Mutating a nanobody against a halobacterial Rec domain

The target was a Rec domain from Halobacteria: MSWGDDERTEVSGVQLKTEAETPEILVVDDERDVADLYAMWLGEGYETSVAYDGAQALEDADESVDIVLLDRQMPGLSGDEVLGRVRERGLDCRVVMVTAVDPDVDIVDMPFDDYLTKPVTGADLRETVEAMLRRDAYDDHLQAYFAALSKQATLESEMNPRARAESEAYAEITARVERLADEVDHLSENVDDFESLFSDLTESG

The starting nanobody, numbered sequentially along its chain, was: QVQLQESGGGLVQPGGSLRLSCAASGSGFSIDYTGWYRQPPGKQREWVATINTDGRTAYADSVKGRFAISRDNAKNTVYLQMNDLKPEDTAVYYCNAFDGDSDSWGQGTQVTVSS

In silico complex, binder last:
Amino acid sequence: MSWGDDERTEVSGVQLKTEAETPEILVVDDERDVADLYAMWLGEGYETSVAYDGAQALEDADESVDIVLLDRQMPGLSGDEVLGRVRERGLDCRVVMVTAVDPDVDIVDMPFDDYLTKPVTGADLRETVEAMLRRDAYDDHLQAYFAALSKQATLESEMNPRARAESEAYAEITARVERLADEVDHLSENVDDFESLFSDLTESG
Amino acid sequence: QVQLQESGGGLVQPGGSLRLSCAASGSGFSIDYTGWYRQPPGKQREWVATINTDGRTAYADSVKGRFAISRDNAKNTVYLQMNDLKPEDTAVYYCNAFDGDSDSWGQGTQVTVSS
């Protein structure tokens, strides 16, 4: 589990994104007008790019992409193959399958984060993207929270109470722990798909 | 709240044409995107065409070149001109409006293409 700390200025060497960064979304669908429609529906709140086949999707997917919206049936490299290669590369992006293919038992082993059956609507697409971003924010904040707790505990084991009372570093980490605890609580209250987070974790174990 | 009413469906022979209308009404609405979806017999609903406020259009590959979506802002109406109709175009056609936040749906109109 992980979360970030930004304007939360503490950095533990993990991949943190500021809350001010525009999320990057890659839409992948060989049906050109469908892919372009999804980009239009997402609008100016996101940095959206479009790939019209699996090879282009793999060229465009990198560490900067937050979410991939991925069709399963494409000529050449299928969406299933693209998903597999994205995961083999260790990219942390969320992958949502958005496709006309009815799910069957084969999805149990597929490492996607969510599955939408076409047709999707504008509201469905935006709600799904927002849910994925909330899951990323929650994960980032949780990781930062546990990192801050570990730092606080380390200082507590090395410092007596007088030294802690006089330490600006100890006061700062203590305040950071309290702030992150509040942020984690706030994010968990707004996660509509808490069960999806457990599913993601159990699927990886 | 936006209310949508489709009309113009019916029975037509292959190669024929129909024009569907989707009239929007309701107080305080704003519509960024209006589109058509269809549900063929025994199949899942599928997207057909969309038009935004700027007049940009998008079409499913299966209808591109045969169908044309347009809008009349004075009448709050979106049209789907369907030409060169084929038996596989048989479906219930639904109007959808997306205002940037939520979707509204019409009740649907039946189109049947049969020889």
């Amino acid at each position: 589990m992980s979360w970030g700390d930004d304007e939360r200025t503490e950095v533990s060497g993990v991949q943190l994104k500021t809350e001010a960064e525009t999320p990057e979304i890659l839409v992948v669908d060989d049906e050109r007008d469908v892919a372009d429609l999804y980009a239009m529906w997402l609008g100016e709140g996101y940095e959206t790019s479009v790939a019209y086949d699996g090879a282009q999707a793999l060229e465009d997917a990198d560490e900067s992409v937050d979410i991939v919206l991925l069709d399963r049936q494409m000529p050449g490299l299928s969406g299933d193959e693209v998903l597999g290669r994205v995961r083999e590369r260790g990219l942390d992006c969320r992958v949502v399958m958005v496709t006309a293919v009815d799910p069957d038992v084969d999805i149990v082993d597929m490492p996607f984060d969510d599955y939408l059956t076409k047709p999707v609507t504008g509201a469905d697409l935006r709600e799904t993207v927002e849910a994925m971003l909330r899951r990323d924010a929650y994960d980032d904040h949780l990781q930062a929270y546990f990192a801050a707790l570990s730092k606080q505990a380390t200082l507590e084991s090395e410092m007596n109470p007088r030294a802690r009372a006089e330490s600006e570093a100890y006061a700062e980490i203590t305040a950071r722990v309290e702030r992150l605890a509040d942020e984690v609580d706030h994010l968990s209250e707004n996660v509509d798909d808490f069960e999806s987070l457990f599913s993601d974790l159990t699927e990886s174990g | 709240q936006v209310q949508l009413q489709e009309s113009g469906g019916g029975l037509v022979q292959p190669g024929g044409s129909l024009r569907l209308s989707c009239a929007a009404s309701g107080s305080g609405f704003s519509i960024d995107y209006t589109g058509w979806y269809r549900q063929p017999p025994g199949k899942q609903r599928e997207w057909v065409a969309t038009i935004n406020t700027d007049g940009r259009t998008a079409y499913a590959d299966s209808v591109k070149g045969r169908f044309a979506i347009s809008r009349d802002n004075a009448k709050n109406t979106v049209y789907l001109q369907m030409n060169d109709l084929k038996p596989e175009d048989t479906a219930v056609y639904y109007c959808n409006a997306f205002d940037g936040d939520s979707d509204s749906w019409g009740q649907g109109t039946q189109v049947t293409v049969s020889s």

Every structure and every effect on binding described here came from computation, not from experiment.

The first mutant, N96W in CDR3, underperformed the starting design in silico by a wide margin. The asparagine had only grazed target T121, and with tryptophan there the nanobody could not be placed reliably on the target. There may have been too little room for so large a ring.

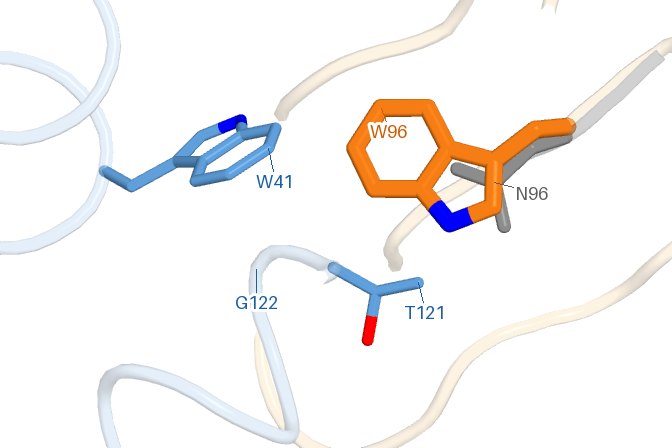
N96W laid onto the earlier design's pose near target W41, T121 and G122, with the old side chain in gray, the new one in orange and target residues in blue. Here and below, any dashes link polar atoms that lie close in one sampled model; the text follows the consensus of the predictions, so the two can differ.

F98L, also in CDR3, was predicted to be very harmful. The phenylalanine had rested against target W41, G122, A123 and R126, bridging two helical stretches, whereas the leucine mutant had no dependable binding mode. Leucine is also hydrophobic, so the site probably needed the size or flat face of the ring.

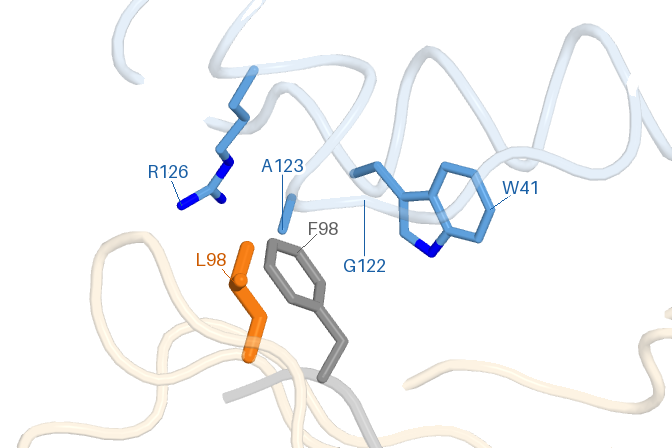
F98L beside target W41, G122, A123 and R126.

A58H in CDR2 gave a predicted gain and became the running best. Alanine had reached only target D33, but histidine extended along the same helix to D36, L37 and M40. The likely benefit was that the ring covered a helical face that a methyl group had left mostly open.

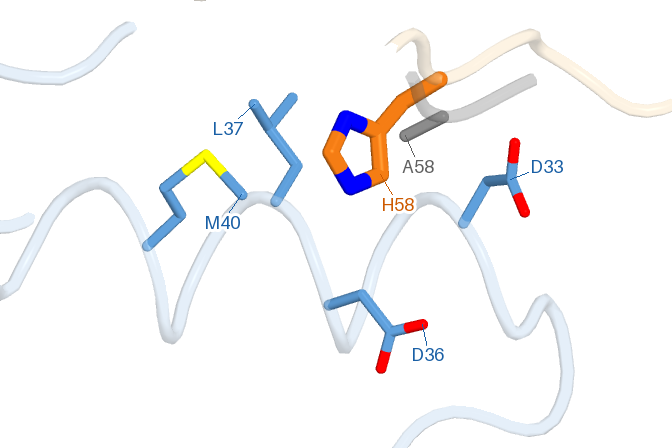
A58H against target D33, D36, L37 and M40.

On that background, the CDR2 pair R56N and H58F raised predicted affinity further, and both were carried forward in the new running best. Binder position 56 only brushed target M40 before and after. Phenylalanine kept the histidine's contacts with target D33, D36, L37 and M40, while binder Y33 gained packing against target L37. A less polar ring plausibly suited the leucine and methionine better, although the two mutations were not tested apart.

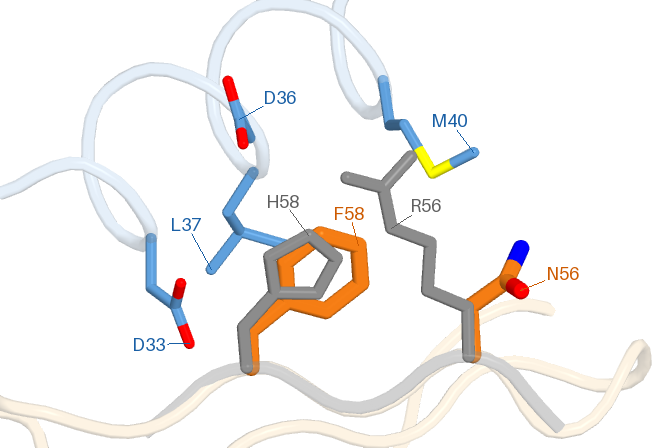
H58F and R56N with target D33, D36, L37 and M40.

Y33W in CDR1 left predicted affinity about the same, so the tyrosine stayed. Both rings lay against target L37, M40 and W41, but tryptophan lacked the tyrosine's hydrogen bond to the M40 backbone. The larger ring found no new partner, and the preserved packing appeared to be enough.

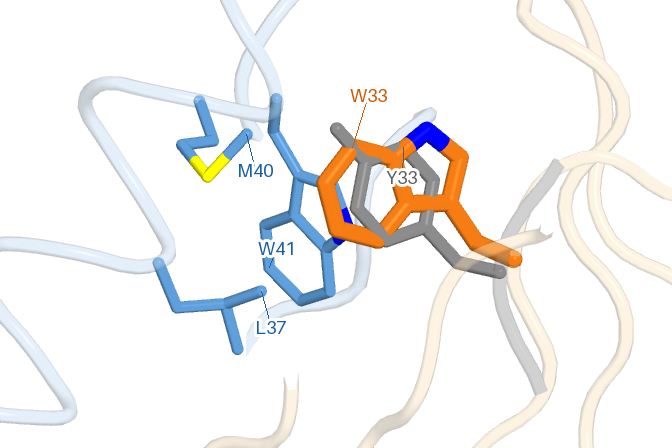
Y33W next to target L37, M40 and W41.

Combining F98Y and D101Y in CDR3 brought a large predicted loss. Binder F98 had been seated on target W41, G122, A123 and R126, while binder D101 had scarcely met A123. The mutant gave no trustworthy complex. Given the F98L result, a poorly accommodated hydroxyl at position 98 was a reasonable suspect, but the tyrosine at 101 could also have contributed.

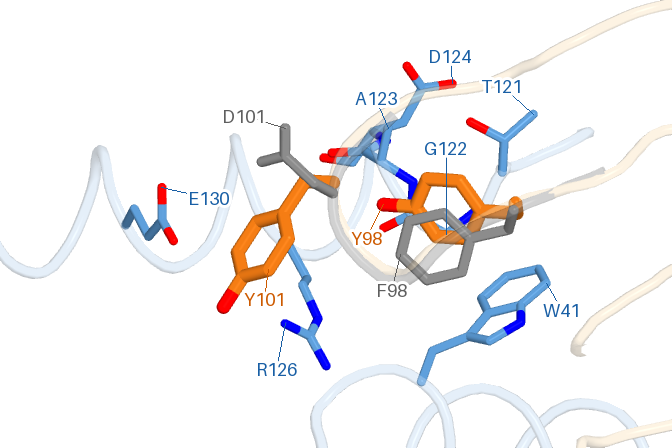
D101Y and F98Y laid onto the earlier design's pose, with target residues including W41, G122, A123 and R126.

Y33F was predicted to be harmless, though it did not displace the running best. Removing the hydroxyl cost the hydrogen bond to the backbone of target M40 and left the ring on target L37, M40 and W41. Together with Y33W, this suggested that aromatic packing mattered more here than the hydrogen bond.

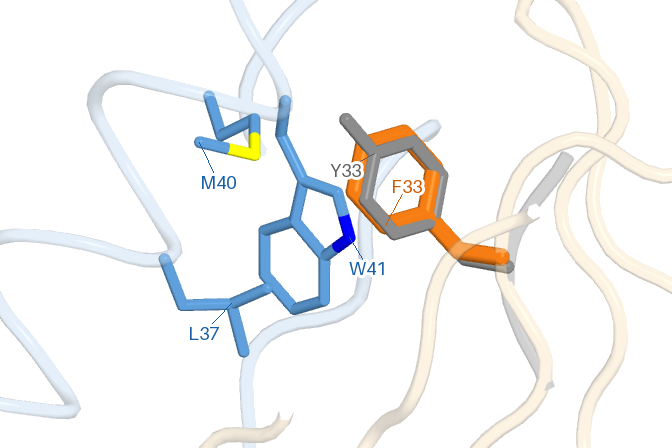
Y33F alongside target L37, M40 and W41.

The mutant carrying F58N and G100E fell far below the running best in silico. Binder F58 had covered target D33, D36, L37 and M40, and the backbone of binder G100 in CDR3 had hydrogen-bonded to target R126. The mutant's placement was too uncertain to read new contacts. A small polar amide may have covered the helix poorly, replacing glycine may have strained the loop, or both.

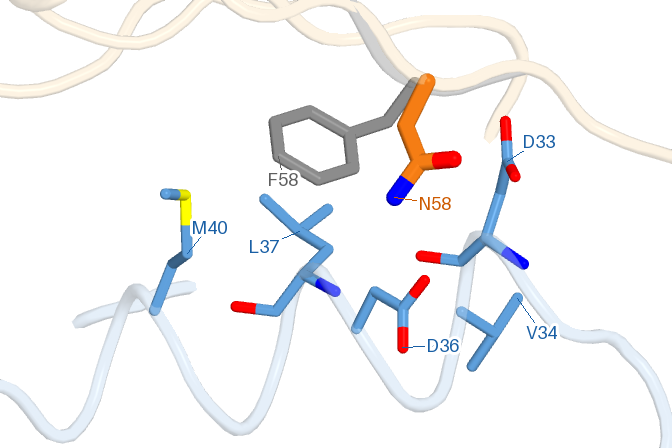
F58N laid onto the earlier design's pose beside target D33, V34, D36, L37 and M40.

With S102R in CDR3, predicted affinity hardly moved, and the mutation was not kept. Serine and arginine alike made only glancing contact with target A123, so the added length and positive charge apparently found nothing to engage.

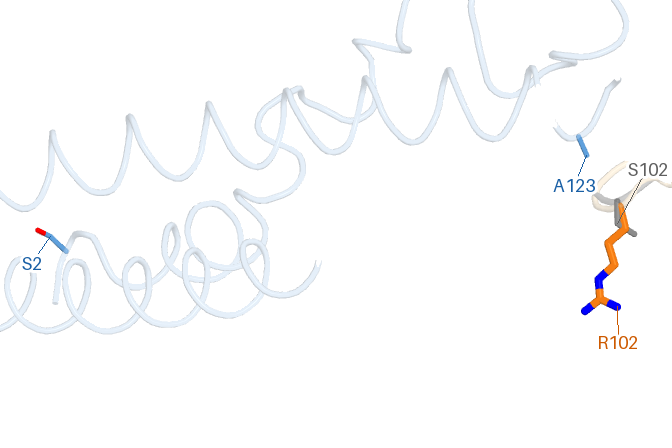
S102R with target S2 and A123.

Pairing F98Y with D103R made predicted affinity much lower. Binder D103 in CDR3 had hydrogen-bonded to target T121 and the backbone of A123, packing against both, though it also sat near the like charge of target D124. Arginine might have relieved that repulsion, yet no convincing bound arrangement emerged. Aspartate is well suited to accepting hydrogen bonds at the start of a helix and arginine is not, but F98Y, present in an earlier large loss, could equally have been responsible.

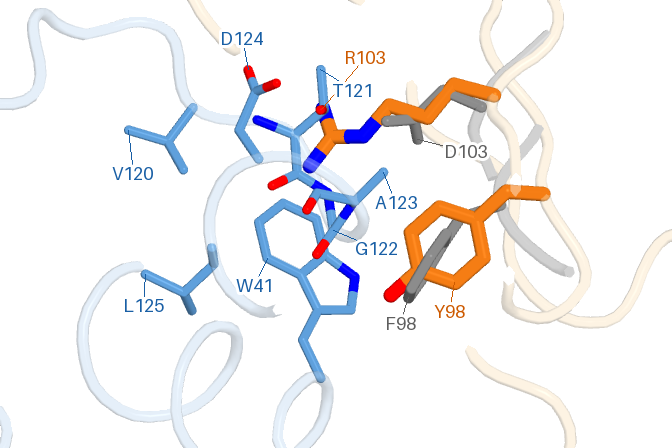
D103R and F98Y laid onto the earlier design's pose, with target residues including W41, T121, A123 and D124.

D101M performed about as well as the running best in silico and was set aside. Methionine, like the aspartate, merely skimmed target A123. That a charged side chain could be traded for a hydrophobic one so quietly suggested a peripheral position.

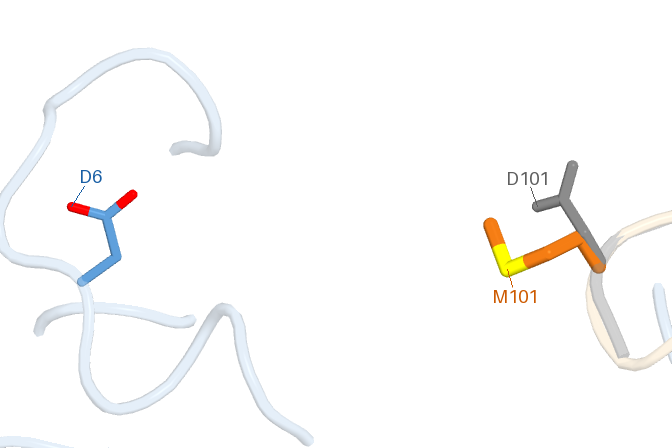
D101M shown with target D6.

F58K together with G100D was predicted to be strongly harmful. Lysine still lay along target D33, D36, L37 and M40 and added a salt bridge to D36, and binder N52 picked up contact with target M40. However, binder Y33 lost its packing on target L37, and the aspartate at binder position 100 had no lasting contact in place of the glycine's backbone hydrogen bond to target R126. The salt bridge evidently did not compensate, though the loss could not be assigned to either mutation alone.

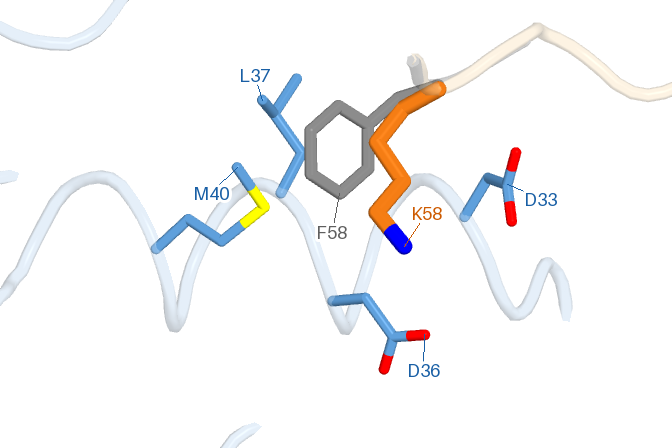
F58K against target D33, D36, L37 and M40.

G28E in CDR1 was neutral in the predictions, leaving the running best as it was. Neither glycine nor glutamate made persistent contact with the target, which probably explained the indifference.

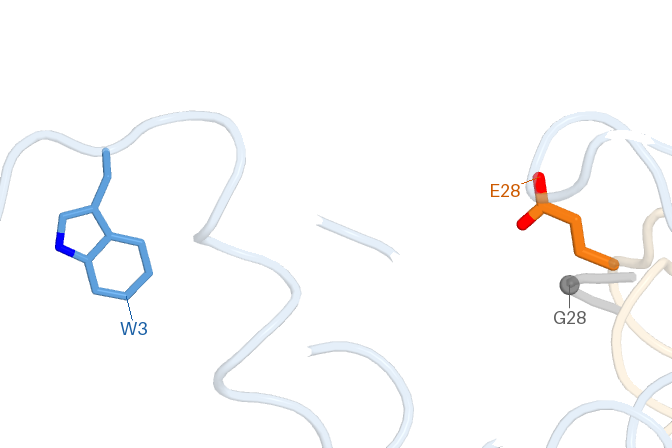
G28E shown with target W3.

The double mutant F58A and D101E underperformed heavily in silico. Alanine retained only target D33, giving up D36, L37 and M40, and binder Y33 again lost contact with target L37. Glutamate at binder position 101 stayed as marginal to target A123 as aspartate had been. Lost helix coverage was the likelier cause, in keeping with the earlier gain from A58H, although D101E was not tested alone.

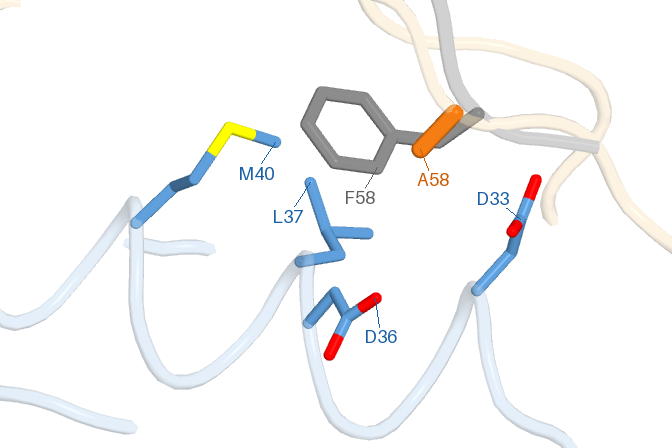
F58A beside target D33, D36, L37 and M40.

A large predicted loss followed Y33K combined with S102H. Lysine kept contact with target M40 and W41 but lost the tyrosine's packing on L37 and its hydrogen bond to the M40 backbone. Histidine at binder position 102, like serine, hardly reached target A123. Since that hydrogen bond had seemed dispensable and position 102 had tolerated arginine, the more probable problem was a charged chain replacing a ring on a hydrophobic patch.

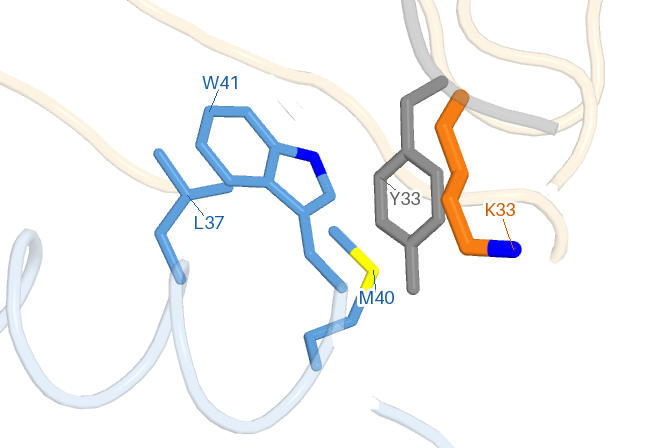
Y33K next to target L37, M40 and W41.

For Y33V with D103F, predicted affinity was far lower than for the running best. No reliable complex was obtained, so the new contacts were unknown. Valine may have been too short to span target L37, M40 and W41, and the phenylalanine side chain could not supply the aspartate's hydrogen bonds to target T121 and A123. Either change might have accounted for the result.

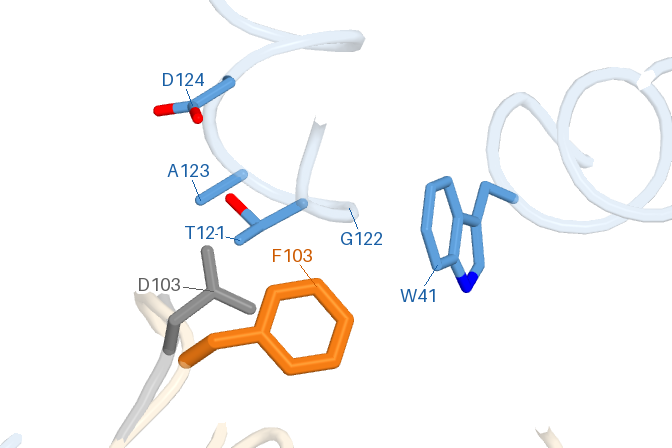
D103F laid onto the earlier design's pose near target W41, T121, G122, A123 and D124.

The best design overall carried R56N and A58F relative to the start, far outperformed it in silico and had a confidently modelled interface: QVQLQESGGGLVQPGGSLRLSCAASGSGFSIDYTGWYRQPPGKQREWVATINTDGNTFYADSVKGRFAISRDNAKNTVYLQMNDLKPEDTAVYYCNAFDGDSDSWGQGTQVTVSS

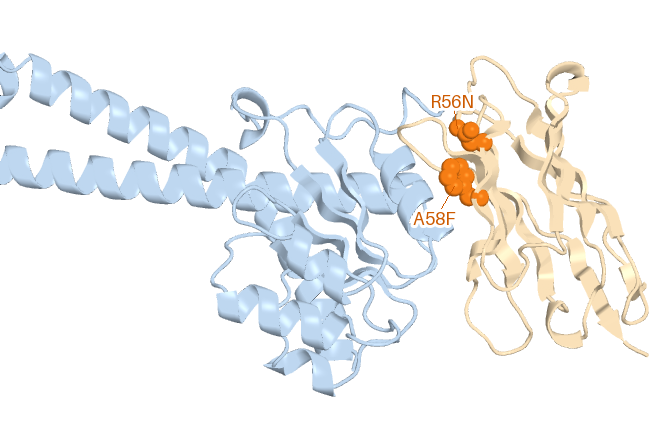
The whole final complex, with the target in pale blue, the binder in pale orange and the changed side chains N56 and F58 as orange spheres.

Taken together, the predictions favored aromatic side chains on the target's helical surface from D33 to W41. At binder position 58, a ring reaching target D36, L37 and M40 did better than alanine, and phenylalanine, introduced alongside N56, did best. At binder position 33, tyrosine, phenylalanine and tryptophan served about equally over target L37, M40 and W41. In CDR3, the predictions favored keeping F98 against target W41 and the helix beginning at G122. They also supported keeping binder G100, with its backbone hydrogen bond to target R126, and binder D103, with its hydrogen bonds to target T121 and A123, although these two were only changed in double mutants.

The rest of the modelled interface was never mutated, so its preferences remained open. Binder Y37 and R45 lay against target P119, binder W47 and T50 against target L37, and binder W105 against target T121. Binder Y59 and K64 made polar contacts with target D33, as did the backbone of binder D61 with target E31.

Single mutations at binder positions 28, 101 and 102 offered no predicted benefit. The predictions argued against tryptophan at 96 and leucine at 98 and, with the caution that paired mutations require, against tyrosine at 98, small or charged replacements for the rings at 33 and 58, acidic residues at 100 and bulky ones at 103.